Student: The target is the YCII-related domain-containing protein from Streptomyces, and the binder is an antibody Fv with a heavy chain (H:) and a light chain (L:).
Target sequence: MLHLLFLHYVGSEQDASPFVEGHVAYLEQHHRDGTFLVSGQTVPAAIGGAIIAHGVDRGTIEQITEQDPFVAHGVAKYTITTITPGRVHASLADVLSV
Starting design, the first baseline: VH: DVQLQESGPSLVKPSQTLSLTCSVTGDPRRVSLVSWIRKFPGNRLEYMGYVNNEGKAYYNPSLKSRISITRDTSKNQYYLDLNSVTTEDTATYYCANLGLDYWGQGTLVTVSA VL: DIVLTQSPATLSVTPGNSVSLSCRASQSVYNNLHWYQQKSHESPRLLIKYADILESGIPSRFRGRGRGTRFRLSINSVETEDFGMYFCQQSSISPLTFGGGTKLEIK

Folding the sequences together gives this model.
Amino acid sequence: MLHLLFLHYVGSEQDASPFVEGHVAYLEQHHRDGTFLVSGQTVPAAIGGAIIAHGVDRGTIEQITEQDPFVAHGVAKYTITTITPGRVHASLADVLSV
Amino acid sequence: DVQLQESGPSLVKPSQTLSLTCSVTGDPRRVSLVSWIRKFPGNRLEYMGYVNNEGKAYYNPSLKSRISITRDTSKNQYYLDLNSVTTEDTATYYCANLGLDYWGQGTLVTVSA
Amino acid sequence: DIVLTQSPATLSVTPGNSVSLSCRASQSVYNNLHWYQQKSHESPRLLIKYADILESGIPSRFRGRGRGTRFRLSINSVETEDFGMYFCQQSSISPLTFGGGTKLEIK
């Protein structure tokens, strides 16, 4: 299972300011553990952020997004699209199969 | 830092509703959403569920419709209701953050006639 | 549900010796396996997250390893404060599940 996570602010970016340090730590932890494969700002940046996640089922990735301090404090939300990969580039086959 | 504290009755009769409160205190920037977990006699742990910031609850299917988890955002409190209890529901009940990093002290609830 | 089988159920050790605890998952949980310690009359304490990441404040004598279905927790030179229950927990497939525990006791 591969999950596409799209992060959007609920209100202003300033409302999220107190939780930025915790949000960055949350992202870094999940990159370290391998659940988050890629994260970044969208282009254009005003749309928000995106994360590519792997290694957990849909119910678990939902709970993981709710651990984000931005979500826990109601300043951002995730939209989640889950796919079963149909075609995979050879350079990513081992990463996504494990 | 952040502290979690369970409270509620220690004795509940069969067929009644077990009701517990988790109070969350400490640095608001470090406070997260809360899960409920219970530990049976014999050291079996069971994840029960949580309620999200929008009030939607997620439950372990093993508890079906007997469980209700709610919260009061103004009090920073989370509530567990377990309906129609039997002696099999005797356990130590814990609240913890969603990542299960921080746990409350736990409260033993005995279900006995 | 993912079944986590811990072994041995009880492990007796003299302080200063090293031990290794096992956790086996009924199917692959990748690296989504975590280790907890619980002493008598205390709540569970997170030791190791994601198989091998030591939680802040946990002594370096604790070490985790494994991936997929087989995981181990090692304690080098056991200290008297280490006696108690040890549980593994998986976070790969809902619902979250725990192992049955290993009791570490003084020999």
């Amino acid at each position: 299972m591969l999950h596409l996570l799209f992060l959007h602010y609920v209100g202003s970016e300033q409302d999220a300011s107190p939780f930025v340090e915790g949000h960055v730590a949350y992202l870094e932890q999940h990159h370290r553990d391998g659940t988050f494969l890629v994260s970044g700002q969208t282009v254009p940046a005003a749309i928000g952020g995106a994360i590519i996640a792997h290694g957990v089922d849909r119910g678990t990735i939902e709970q993981i997004t709710e651990q984000d301090p931005f979500v826990a404090h109601g300043v951002a939300k995730y939209t989640i699209t889950t796919i079963t990969p149909g075609r995979v580039h050879a350079s990513l086959a081992d990463v996504l199969s494990v | 830092d952040v502290q979690l504290q369970e409270s509620g009755p220690s004795l509940v009769k069969p067929s009644q509703t077990l009701s517990l409160t988790c109070s969350v205190t400490g640095d608001p920037r470090r406070v997260s959403l809360v899960s409920w977990i219970r530990k049976f006699p014999g050291n079996r742990l069971e994840y029960m569920g949580y309620v999200n910031n929008e009030g939607k609850a997620y439950y372990n299917p093993s508890l079906k419709s007997r469980i209700s988890i709610t919260r009061d955002t103004s009090k920073n409190q989370y509530y567990l209701d377990l309906n129609s209890v039997t002696t099999e529901d005797t356990a130590t009940y814990y609240c913890a953050n969603l990542g299960l990093d921080y746990w409350g002290q736990g409260t033993l609830v005995t279900v006995s006639a | 549900d993912i079944v986590l089988t811990q072994s041995p159920a009880t492990l007796s050790v003299t302080p200063g010796n090293s031990v290794s605890l096992s956790c086996r998952a009924s199917q692959s949980v990748y690296n989504n396996l975590h280790w907890y310690q619980q002493k008598s009359h205390e709540s569970p304490r997170l030791l190791i997250k994601y198989a091998d990441i030591l939680e802040s404040g946990i002594p370096s004598r604790f070490r985790g390893r494994g991936r997929g279905t087989r995981f181990r927790l090692s304690i080098n030179s056991v200290e008297t404060e280490d006696f108690g229950m040890y549980f593994c927990q998986q976070s790969s497939i809902s619902p979250l599940t725990f192992g049955g525990g290993t009791k570490l006791e003084i020999k």
Residues are numbered sequentially along each chain. Every structure and binding outcome discussed here is computed by a structure prediction model, not measured.
The first variant changes L:serine 92 to arginine. L:Ser92 sits in CDR-L3, where its side chain hydrogen-bonds to the backbone of target Gly55 and its backbone pairs with the backbone of target Asp57. Does the change weaken predicted binding?

Tutor: No, predicted binding looks unaffected, so the baseline stays as it is. L:Arg92 keeps the backbone pairing with target Asp57, lies against target Gly55, and reaches the backbone of target Val98. Its own backbone also bonds to target Thr60. Against that, L:Tyr30 loses its packing on target His54 and Gly55, and L:Lys49 loses its hydrogen bond to target Gln29. Those gains and losses plausibly offset each other.

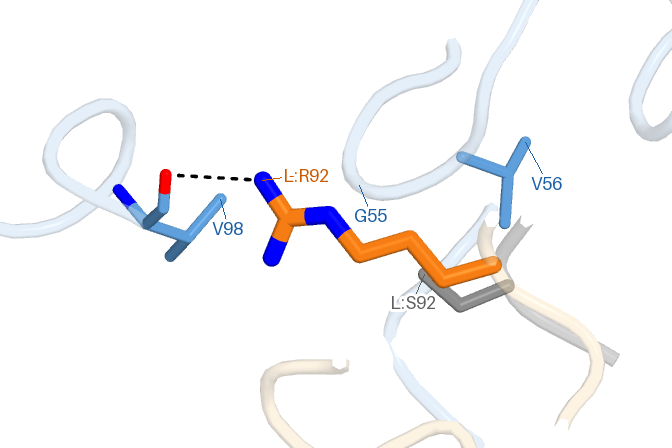
L:serine 92 to arginine, with the old side chain in gray, the new one in orange, and target residues Gly55, Val56 and Val98 in blue. In every panel, a dashed line is a polar contact in that particular model; the text follows the consensus of the predictions, so the two can differ.

Student: Next is H:leucine 98 to phenylalanine, in CDR-H3. H:Leu98 packs on target Glu66 and Gln67. In what direction, if any, would this move predicted binding?

Tutor: Downward, and by a lot; the baseline keeps its leucine. The model no longer places the binder with confidence, so there are no new contacts to read. Phenylalanine is also hydrophobic, but it is larger and aromatic, so a likely reason is that this spot has no room for the ring.

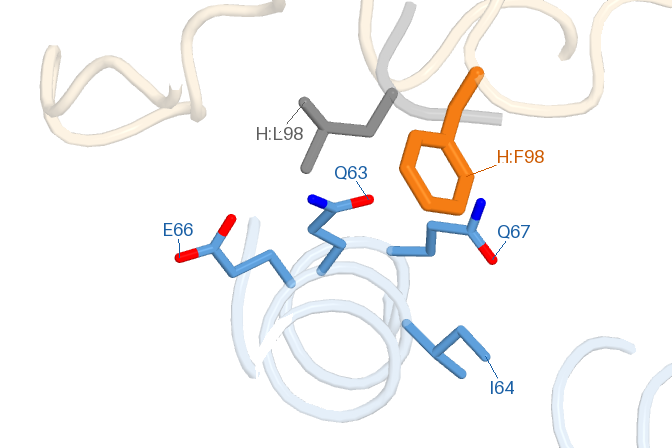
H:leucine 98 to phenylalanine, shown with target residues Gln63, Ile64, Glu66 and Gln67.

Student: Now H:asparagine 53 to valine, in CDR-H2. H:Asn53 only grazes target Val71, Ala72, His73 and Gly74. My colleague thinks this variant is predicted to bind more poorly than the baseline. Is that true?

Tutor: No, predicted binding is comparable, and the baseline is unchanged. H:Val53 now packs on target Val71 and Ala72, a sensible match of nonpolar side chains. Elsewhere, L:Lys49 loses its hydrogen bond to target Gln29, which may cancel the benefit.

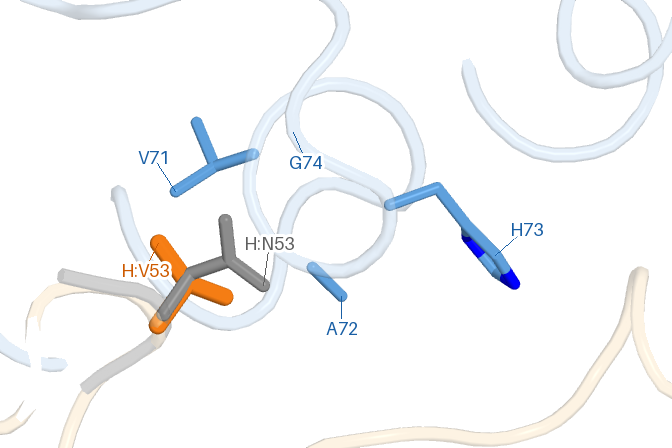
H:asparagine 53 to valine, shown with target residues Val71, Ala72, His73 and Gly74.

Student: One residue earlier, H:asparagine 52 to leucine. H:Asn52 hydrogen-bonds to target Glu66 and packs against it. Does the change weaken predicted binding?

Tutor: Yes, it does, severely, so asparagine stays. The model gives no trustworthy placement for this variant. Leucine is close to asparagine in size but cannot hydrogen-bond through its side chain, so the likely cost is a charged glutamate left facing a greasy residue.

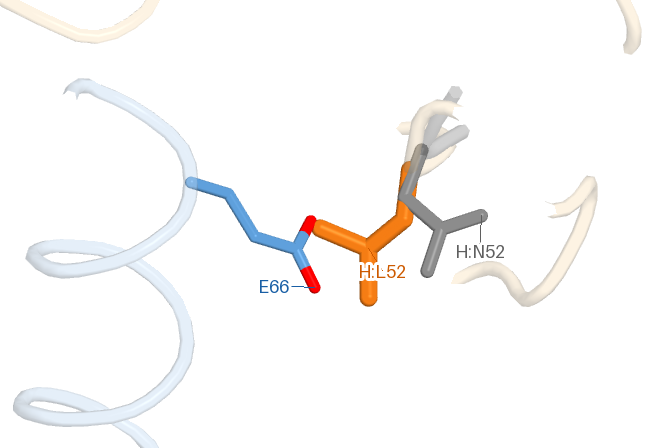
H:asparagine 52 to leucine, with the variant laid onto the earlier design's pose, and target residue Glu66.

Student: The next variant makes three changes to the starting design: H:asparagine 53 to valine, L:tyrosine 50 to lysine and L:serine 92 to arginine. We have met the first and third alone. L:Tyr50, in CDR-L2, hydrogen-bonds to target Asp33 and packs on it. In what direction, if any, does predicted binding move?

Tutor: Upward, plainly. All three changes carry forward, so the baseline now has H:Val53, L:Lys50 and L:Arg92. H:Val53 packs on target Ala72. L:Lys50 still packs on target Asp33 and now hydrogen-bonds to target Thr35. L:Arg92 keeps only its backbone pairing with target Asp57. A positive lysine beside a negative aspartate is a plausible help, but L:Lys50 is never tested alone, so the gain belongs to the set.

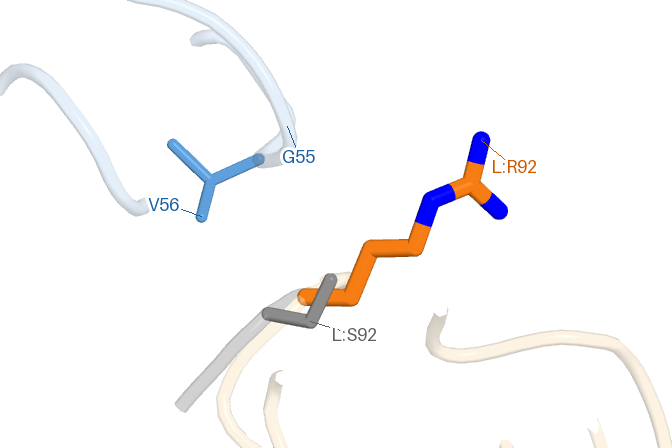
L:serine 92 to arginine in the triple variant, shown with target residues Gly55 and Val56.

Student: On that new baseline, take H:leucine 98 to phenylalanine, L:tyrosine 30 to histidine and L:serine 94 to arginine together. H:Leu98 packs on target Gln63, Glu66 and Gln67, and its backbone bonds to target Gln63. L:Tyr30 packs on target Val98 and bonds to its backbone. L:Ser94 hydrogen-bonds to target Asp57 and Thr60. Is my colleague right that this variant is predicted to bind more poorly?

Tutor: Yes, your colleague is right, and the predicted drop is large. The baseline stands. None of the three new residues has a reliable modelled position. H:Phe98 alone does similar damage in the starting design, so it is a likely contributor; the two light-chain changes can't be judged from this.

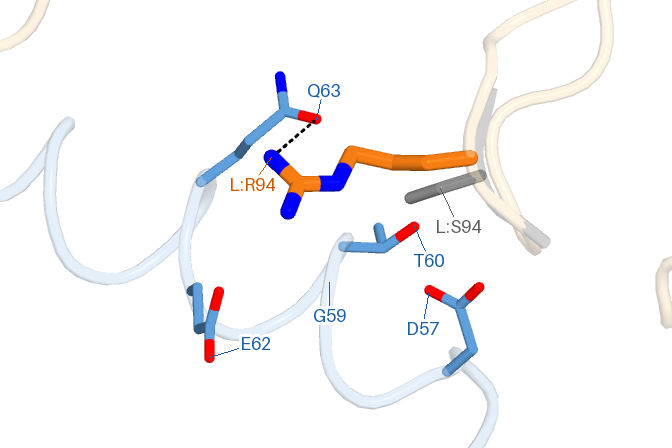
L:serine 94 to arginine, shown with target residues Asp57, Gly59, Thr60, Glu62 and Gln63.

Student: Then a single change, H:tyrosine 50 to histidine, in CDR-H2. H:Tyr50 packs on target Gln63 and Glu66 and hydrogen-bonds to target Glu66. Does it weaken predicted binding?

Tutor: Yes, it does, and heavily, so H:Tyr50 remains. The variant has no dependable predicted pose. Histidine is smaller than tyrosine, so it probably cannot cover the same stretch of target helix, even though it is aromatic and polar too.

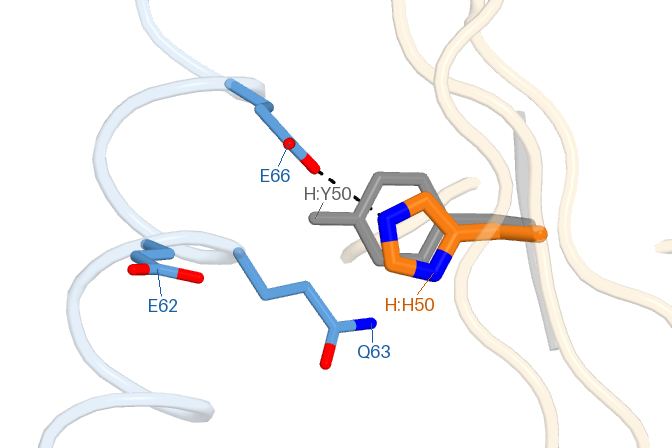
H:tyrosine 50 to histidine, shown with target residues Glu62, Gln63 and Glu66.

Student: Another triple: H:leucine 98 to phenylalanine, H:glycine 99 to lysine, and L:lysine 50 back to tyrosine. H:Leu98 has the contacts just described, H:Gly99 only brushes target Gln67, and L:Lys50 packs on target Asp33 and bonds to target Thr35. In what direction, if any, does predicted binding go?

Tutor: Downward, far down, and the baseline holds. Again the model cannot settle on a pose. H:Phe98 is the one change here with a poor result on its own, so it is the natural suspect. What H:Lys99 or L:Tyr50 adds stays unknown.

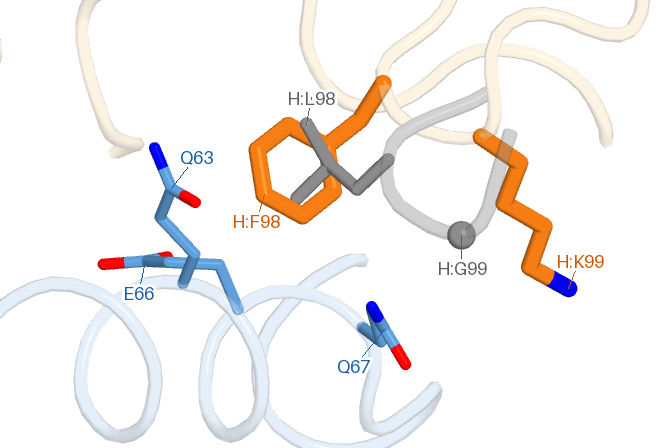
H:leucine 98 to phenylalanine and H:glycine 99 to lysine, shown with target residues Gln63, Glu66 and Gln67.

Student: Back to CDR-L3 with L:arginine 92 to asparagine alone. In this baseline, L:Arg92 is seen only in backbone pairing with target Asp57. My colleague expects weaker predicted binding than the baseline. Do you agree?

Tutor: Yes, it is predicted to be much weaker, and L:Arg92 stays. No confident placement comes out of the model. The listed contacts don't explain so large a fall, since the arginine side chain makes none of them and asparagine has a backbone too.

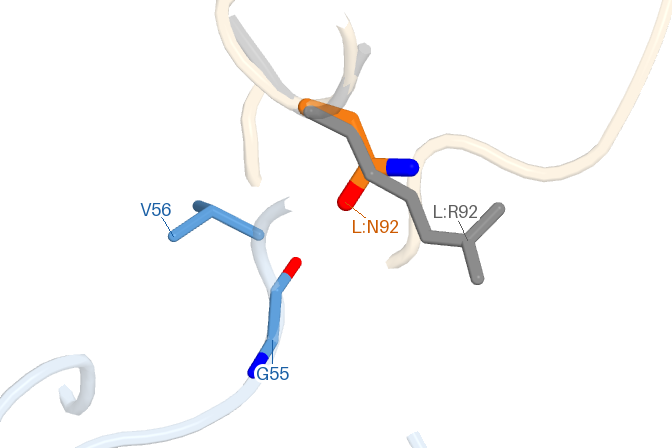
L:arginine 92 to asparagine, with the variant laid onto the earlier design's pose, and target residues Gly55 and Val56.

Student: Now H:arginine 29 to serine and H:leucine 33 to proline, both in CDR-H1, with L:lysine 49 to arginine in the framework. H:Arg29 packs on target Phe19, H:Leu33 lightly touches target Glu66 and Ala72, and L:Lys49 is just within reach of target Gln29. Does this combination weaken predicted binding?

Tutor: Yes, plainly, so none of it is kept. H:Ser29 leaves target Phe19 and only skims target His73, H:Pro33 packs on target Glu66, and L:Arg49 behaves like the lysine. Backbone bonds from H:Pro28 to target His73 and from H:Leu98 to target Gln63 also vanish. Proline restricts the backbone, which may disturb the loop, but the three changes can't be separated.

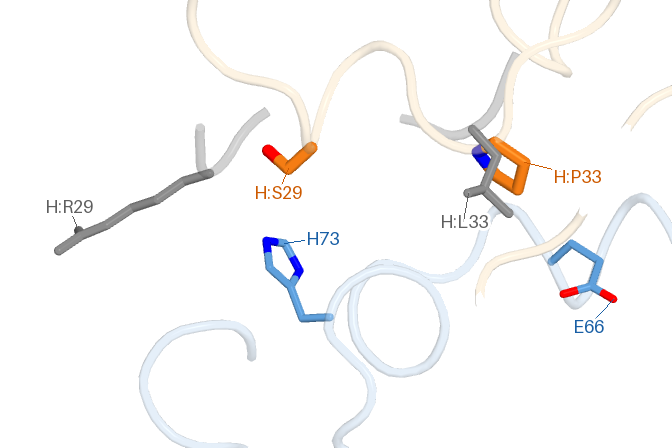
H:arginine 29 to serine and H:leucine 33 to proline, with the old binder laid onto the new pose, and target residues Glu66 and His73.

Student: Next, H:valine 53 to glutamine, H:tyrosine 58 to phenylalanine and L:arginine 92 to asparagine. H:Val53 packs on target Ala72, H:Tyr58 sits at the edge of target Glu62 and Glu66, and L:Arg92 pairs with target Asp57 through its backbone. In what direction, if any, does predicted binding shift?

Tutor: Downward, by a wide margin; the baseline is untouched. The complex has no reliable pose. L:Asn92 alone gives a similar collapse on this same baseline, so it could account for the result. The two heavy-chain changes remain unjudged.

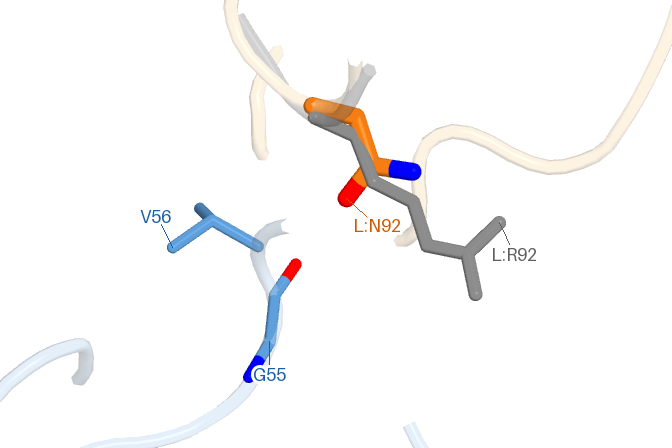
L:arginine 92 to asparagine, with the variant laid onto the earlier design's pose, and target residues Gly55 and Val56.

Student: Consider H:asparagine 52 to tyrosine, H:glycine 99 to serine and L:tyrosine 30 to asparagine. H:Asn52 bonds to and packs on target Glu66, H:Gly99 brushes target Gln67, and L:Tyr30 packs on target Val98 and bonds to its backbone. Is it true, as my colleague thinks, that predicted binding is poorer than the baseline's?

Tutor: Yes, it is poorer, and the baseline remains. The binder is modelled in a different pose: H:Tyr52 packs on target Glu21 and Gly22, H:Ser99 on target Glu66, and L:Asn30 holds no steady contact. The bulkier tyrosine may not fit where asparagine sat, though no single change can be blamed.

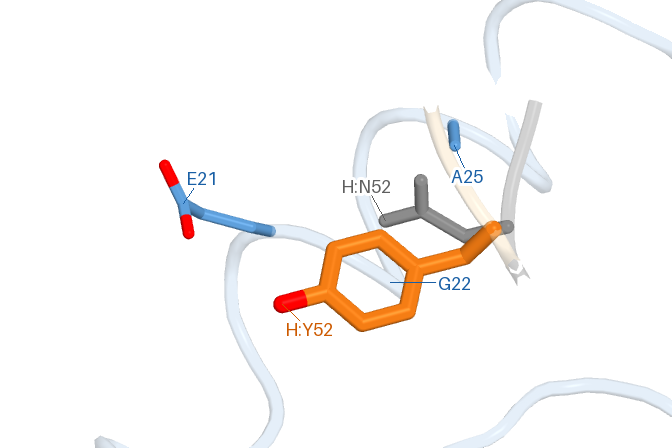
H:asparagine 52 to tyrosine, with the old binder laid onto the new pose, and target residues Glu21, Gly22 and Ala25.

Student: A light-chain set: L:tyrosine 30 to alanine, L:lysine 50 to tyrosine and L:isoleucine 93 to phenylalanine. L:Tyr30 and L:Lys50 have the contacts already given, and L:Ile93 packs on target Asp57. Does this weaken predicted binding?

Tutor: Yes, it does, clearly, and all three are dropped. L:Ala30 loses steady contact with the target, L:Tyr50 bonds to and packs on target Asp33, and L:Phe93 still packs on target Asp57. Alanine's short side chain probably can't reach target Val98, but how much each change costs is unresolved.

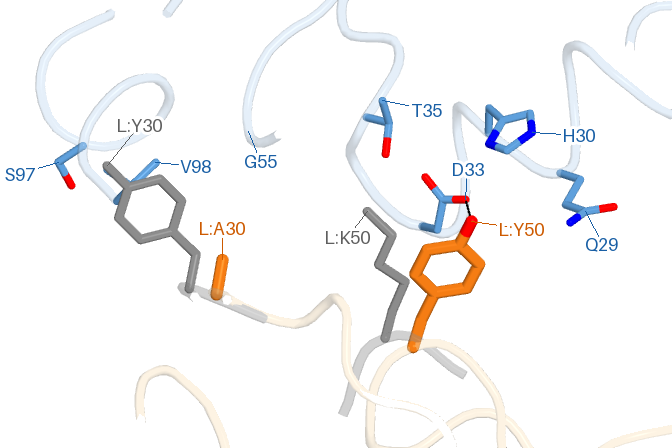
L:lysine 50 to tyrosine and L:tyrosine 30 to alanine, shown with target residues Gln29, His30, Asp33, Thr35, Gly55, Ser97 and Val98.

Student: What about H:glycine 99 to serine, L:tyrosine 30 to phenylalanine and L:arginine 92 back to serine? The old residues touch target Gln67, target Val98, and the backbone of target Asp57, respectively. In what direction, if any, would predicted binding move?

Tutor: Downward, so the baseline keeps all three old residues. H:Ser99 still barely meets target Gln67. L:Phe30 packs on target Gly55 and Val98 but, lacking a hydroxyl, gives up its hydrogen bond. L:Ser92 bonds to target Gly55, Asp57 and Thr60, and L:Lys50 gains a salt bridge with target Asp33. H:Tyr47 loses its bond to target Gln63. With contacts both won and lost, the cause isn't clear.

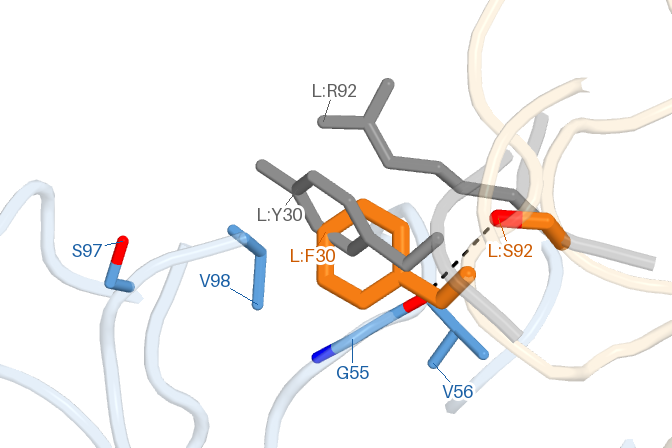
L:arginine 92 to serine and L:tyrosine 30 to phenylalanine, shown with target residues Gly55, Val56, Ser97 and Val98.

Student: Now L:serine 91 to histidine alone, in CDR-L3. L:Ser91 makes only slight contact with target Val56 and Thr60. My colleague thinks this variant is predicted to bind more poorly than the baseline. Your opinion?

Tutor: No, it is predicted to bind more strongly, a plain gain, and L:His91 joins the baseline. It hydrogen-bonds to target Thr60 and packs on target Thr60 and Gln63. A larger, polar ring likely fills space that serine leaves open. That seems to outweigh two losses: the bond from H:Tyr47 to target Gln63 and the one from L:Ser94 to target Asp57.

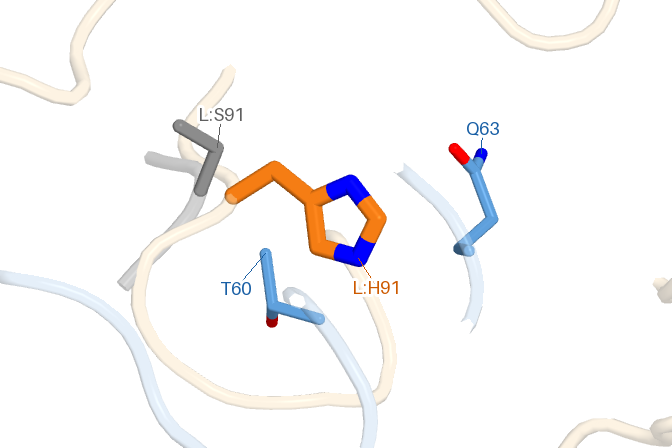
L:serine 91 to histidine, shown with target residues Thr60 and Gln63.

Student: With L:His91 in place, try H:glycine 99 to alanine, L:tyrosine 30 to arginine and L:arginine 92 to lysine. H:Gly99 still brushes target Gln67, and L:Tyr30 packs on target Val98. L:Arg92 now bonds to the backbones of target Gly55 and Val98, while its own backbone bonds to target Asp57 and Thr60. Does this weaken predicted binding?

Tutor: No, it comes out about level, so the baseline is not replaced. H:Ala99 changes little. L:Arg30 packs on target Gly55 and Val98 and bonds to the backbones of target Ser97 and Val98. L:Lys92 keeps only the backbone bonds. The long, charged L:Arg30 may make up for what L:Lys92 gives away.

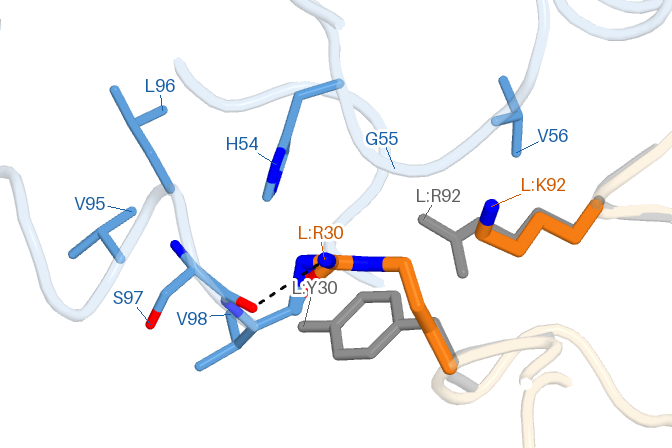
L:arginine 92 to lysine and L:tyrosine 30 to arginine, shown with target residues His54, Gly55, Val56, Val95, Leu96, Ser97 and Val98.

Student: And H:asparagine 52 to histidine, where H:Asn52 bonds to and packs on target Glu66? In what direction, if any, does predicted binding move?

Tutor: Downward, plainly, and asparagine stays. H:His52 still bonds to and packs on target Glu66, H:Leu33 and H:Val53 gain contacts with that same residue, and H:Val53 also packs on target Val71. The contacts therefore don't explain the loss; histidine's greater bulk may be a strain they don't show.

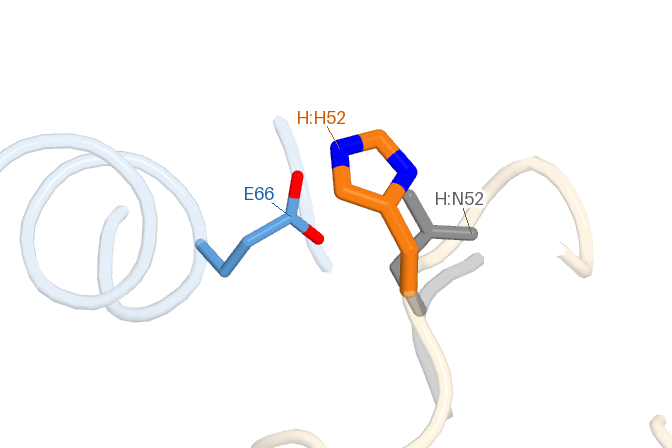
H:asparagine 52 to histidine, shown with target residue Glu66.

Student: Which design is best overall, then?

Tutor: The baseline with L:His91. It differs from the start by H:Val53, L:Lys50, L:Arg92 and L:His91, and is predicted to bind far better than the start, with moderate confidence in its modelled interface.
Final design: VH: DVQLQESGPSLVKPSQTLSLTCSVTGDPRRVSLVSWIRKFPGNRLEYMGYVNVEGKAYYNPSLKSRISITRDTSKNQYYLDLNSVTTEDTATYYCANLGLDYWGQGTLVTVSA VL: DIVLTQSPATLSVTPGNSVSLSCRASQSVYNNLHWYQQKSHESPRLLIKKADILESGIPSRFRGRGRGTRFRLSINSVETEDFGMYFCQQHRISPLTFGGGTKLEIK

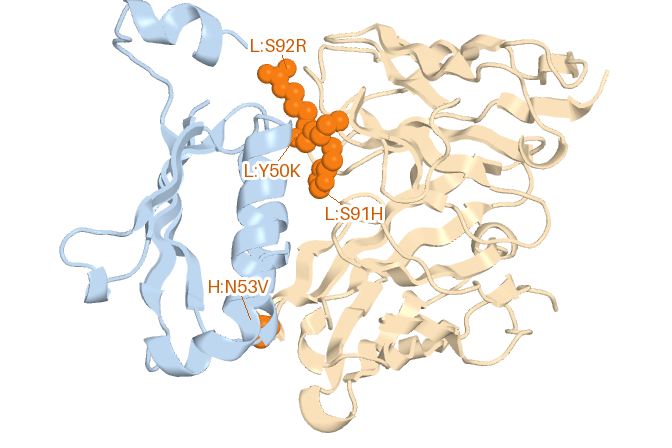
The whole final complex, with the target in pale blue, the binder in pale orange, and the side chains that differ from the start as orange spheres.

Student: What does this target want from a binder?

Tutor: The predictions favor a heavy chain that fits closely over the helix around target Gln63, Glu66 and Gln67. Keep H:Leu98: phenylalanine fails there alone and in both combinations. Keep H:Tyr50, since histidine is much worse. At H:52, favor small, polar asparagine; leucine and histidine each lose alone, and tyrosine appears only in a losing set. H:Val53 suits the nonpolar patch at target Val71 and Ala72, but alone it is merely neutral.

On the light chain, L:His91 is the clearest single gain, a polar ring against target Thr60 and Gln63. At L:92, avoid asparagine. Arginine and serine rank alike in the starting design, and lysine is tolerated in one combination. L:Lys50 sits well beside target Asp33, though its support comes only from combinations. At L:30, a side chain long enough to reach target Val98 looks sensible: tyrosine serves, and arginine holds level in a set, while alanine and asparagine lose contact in losing sets. Above all, be wary of adding bulk where the heavy chain already fits tightly.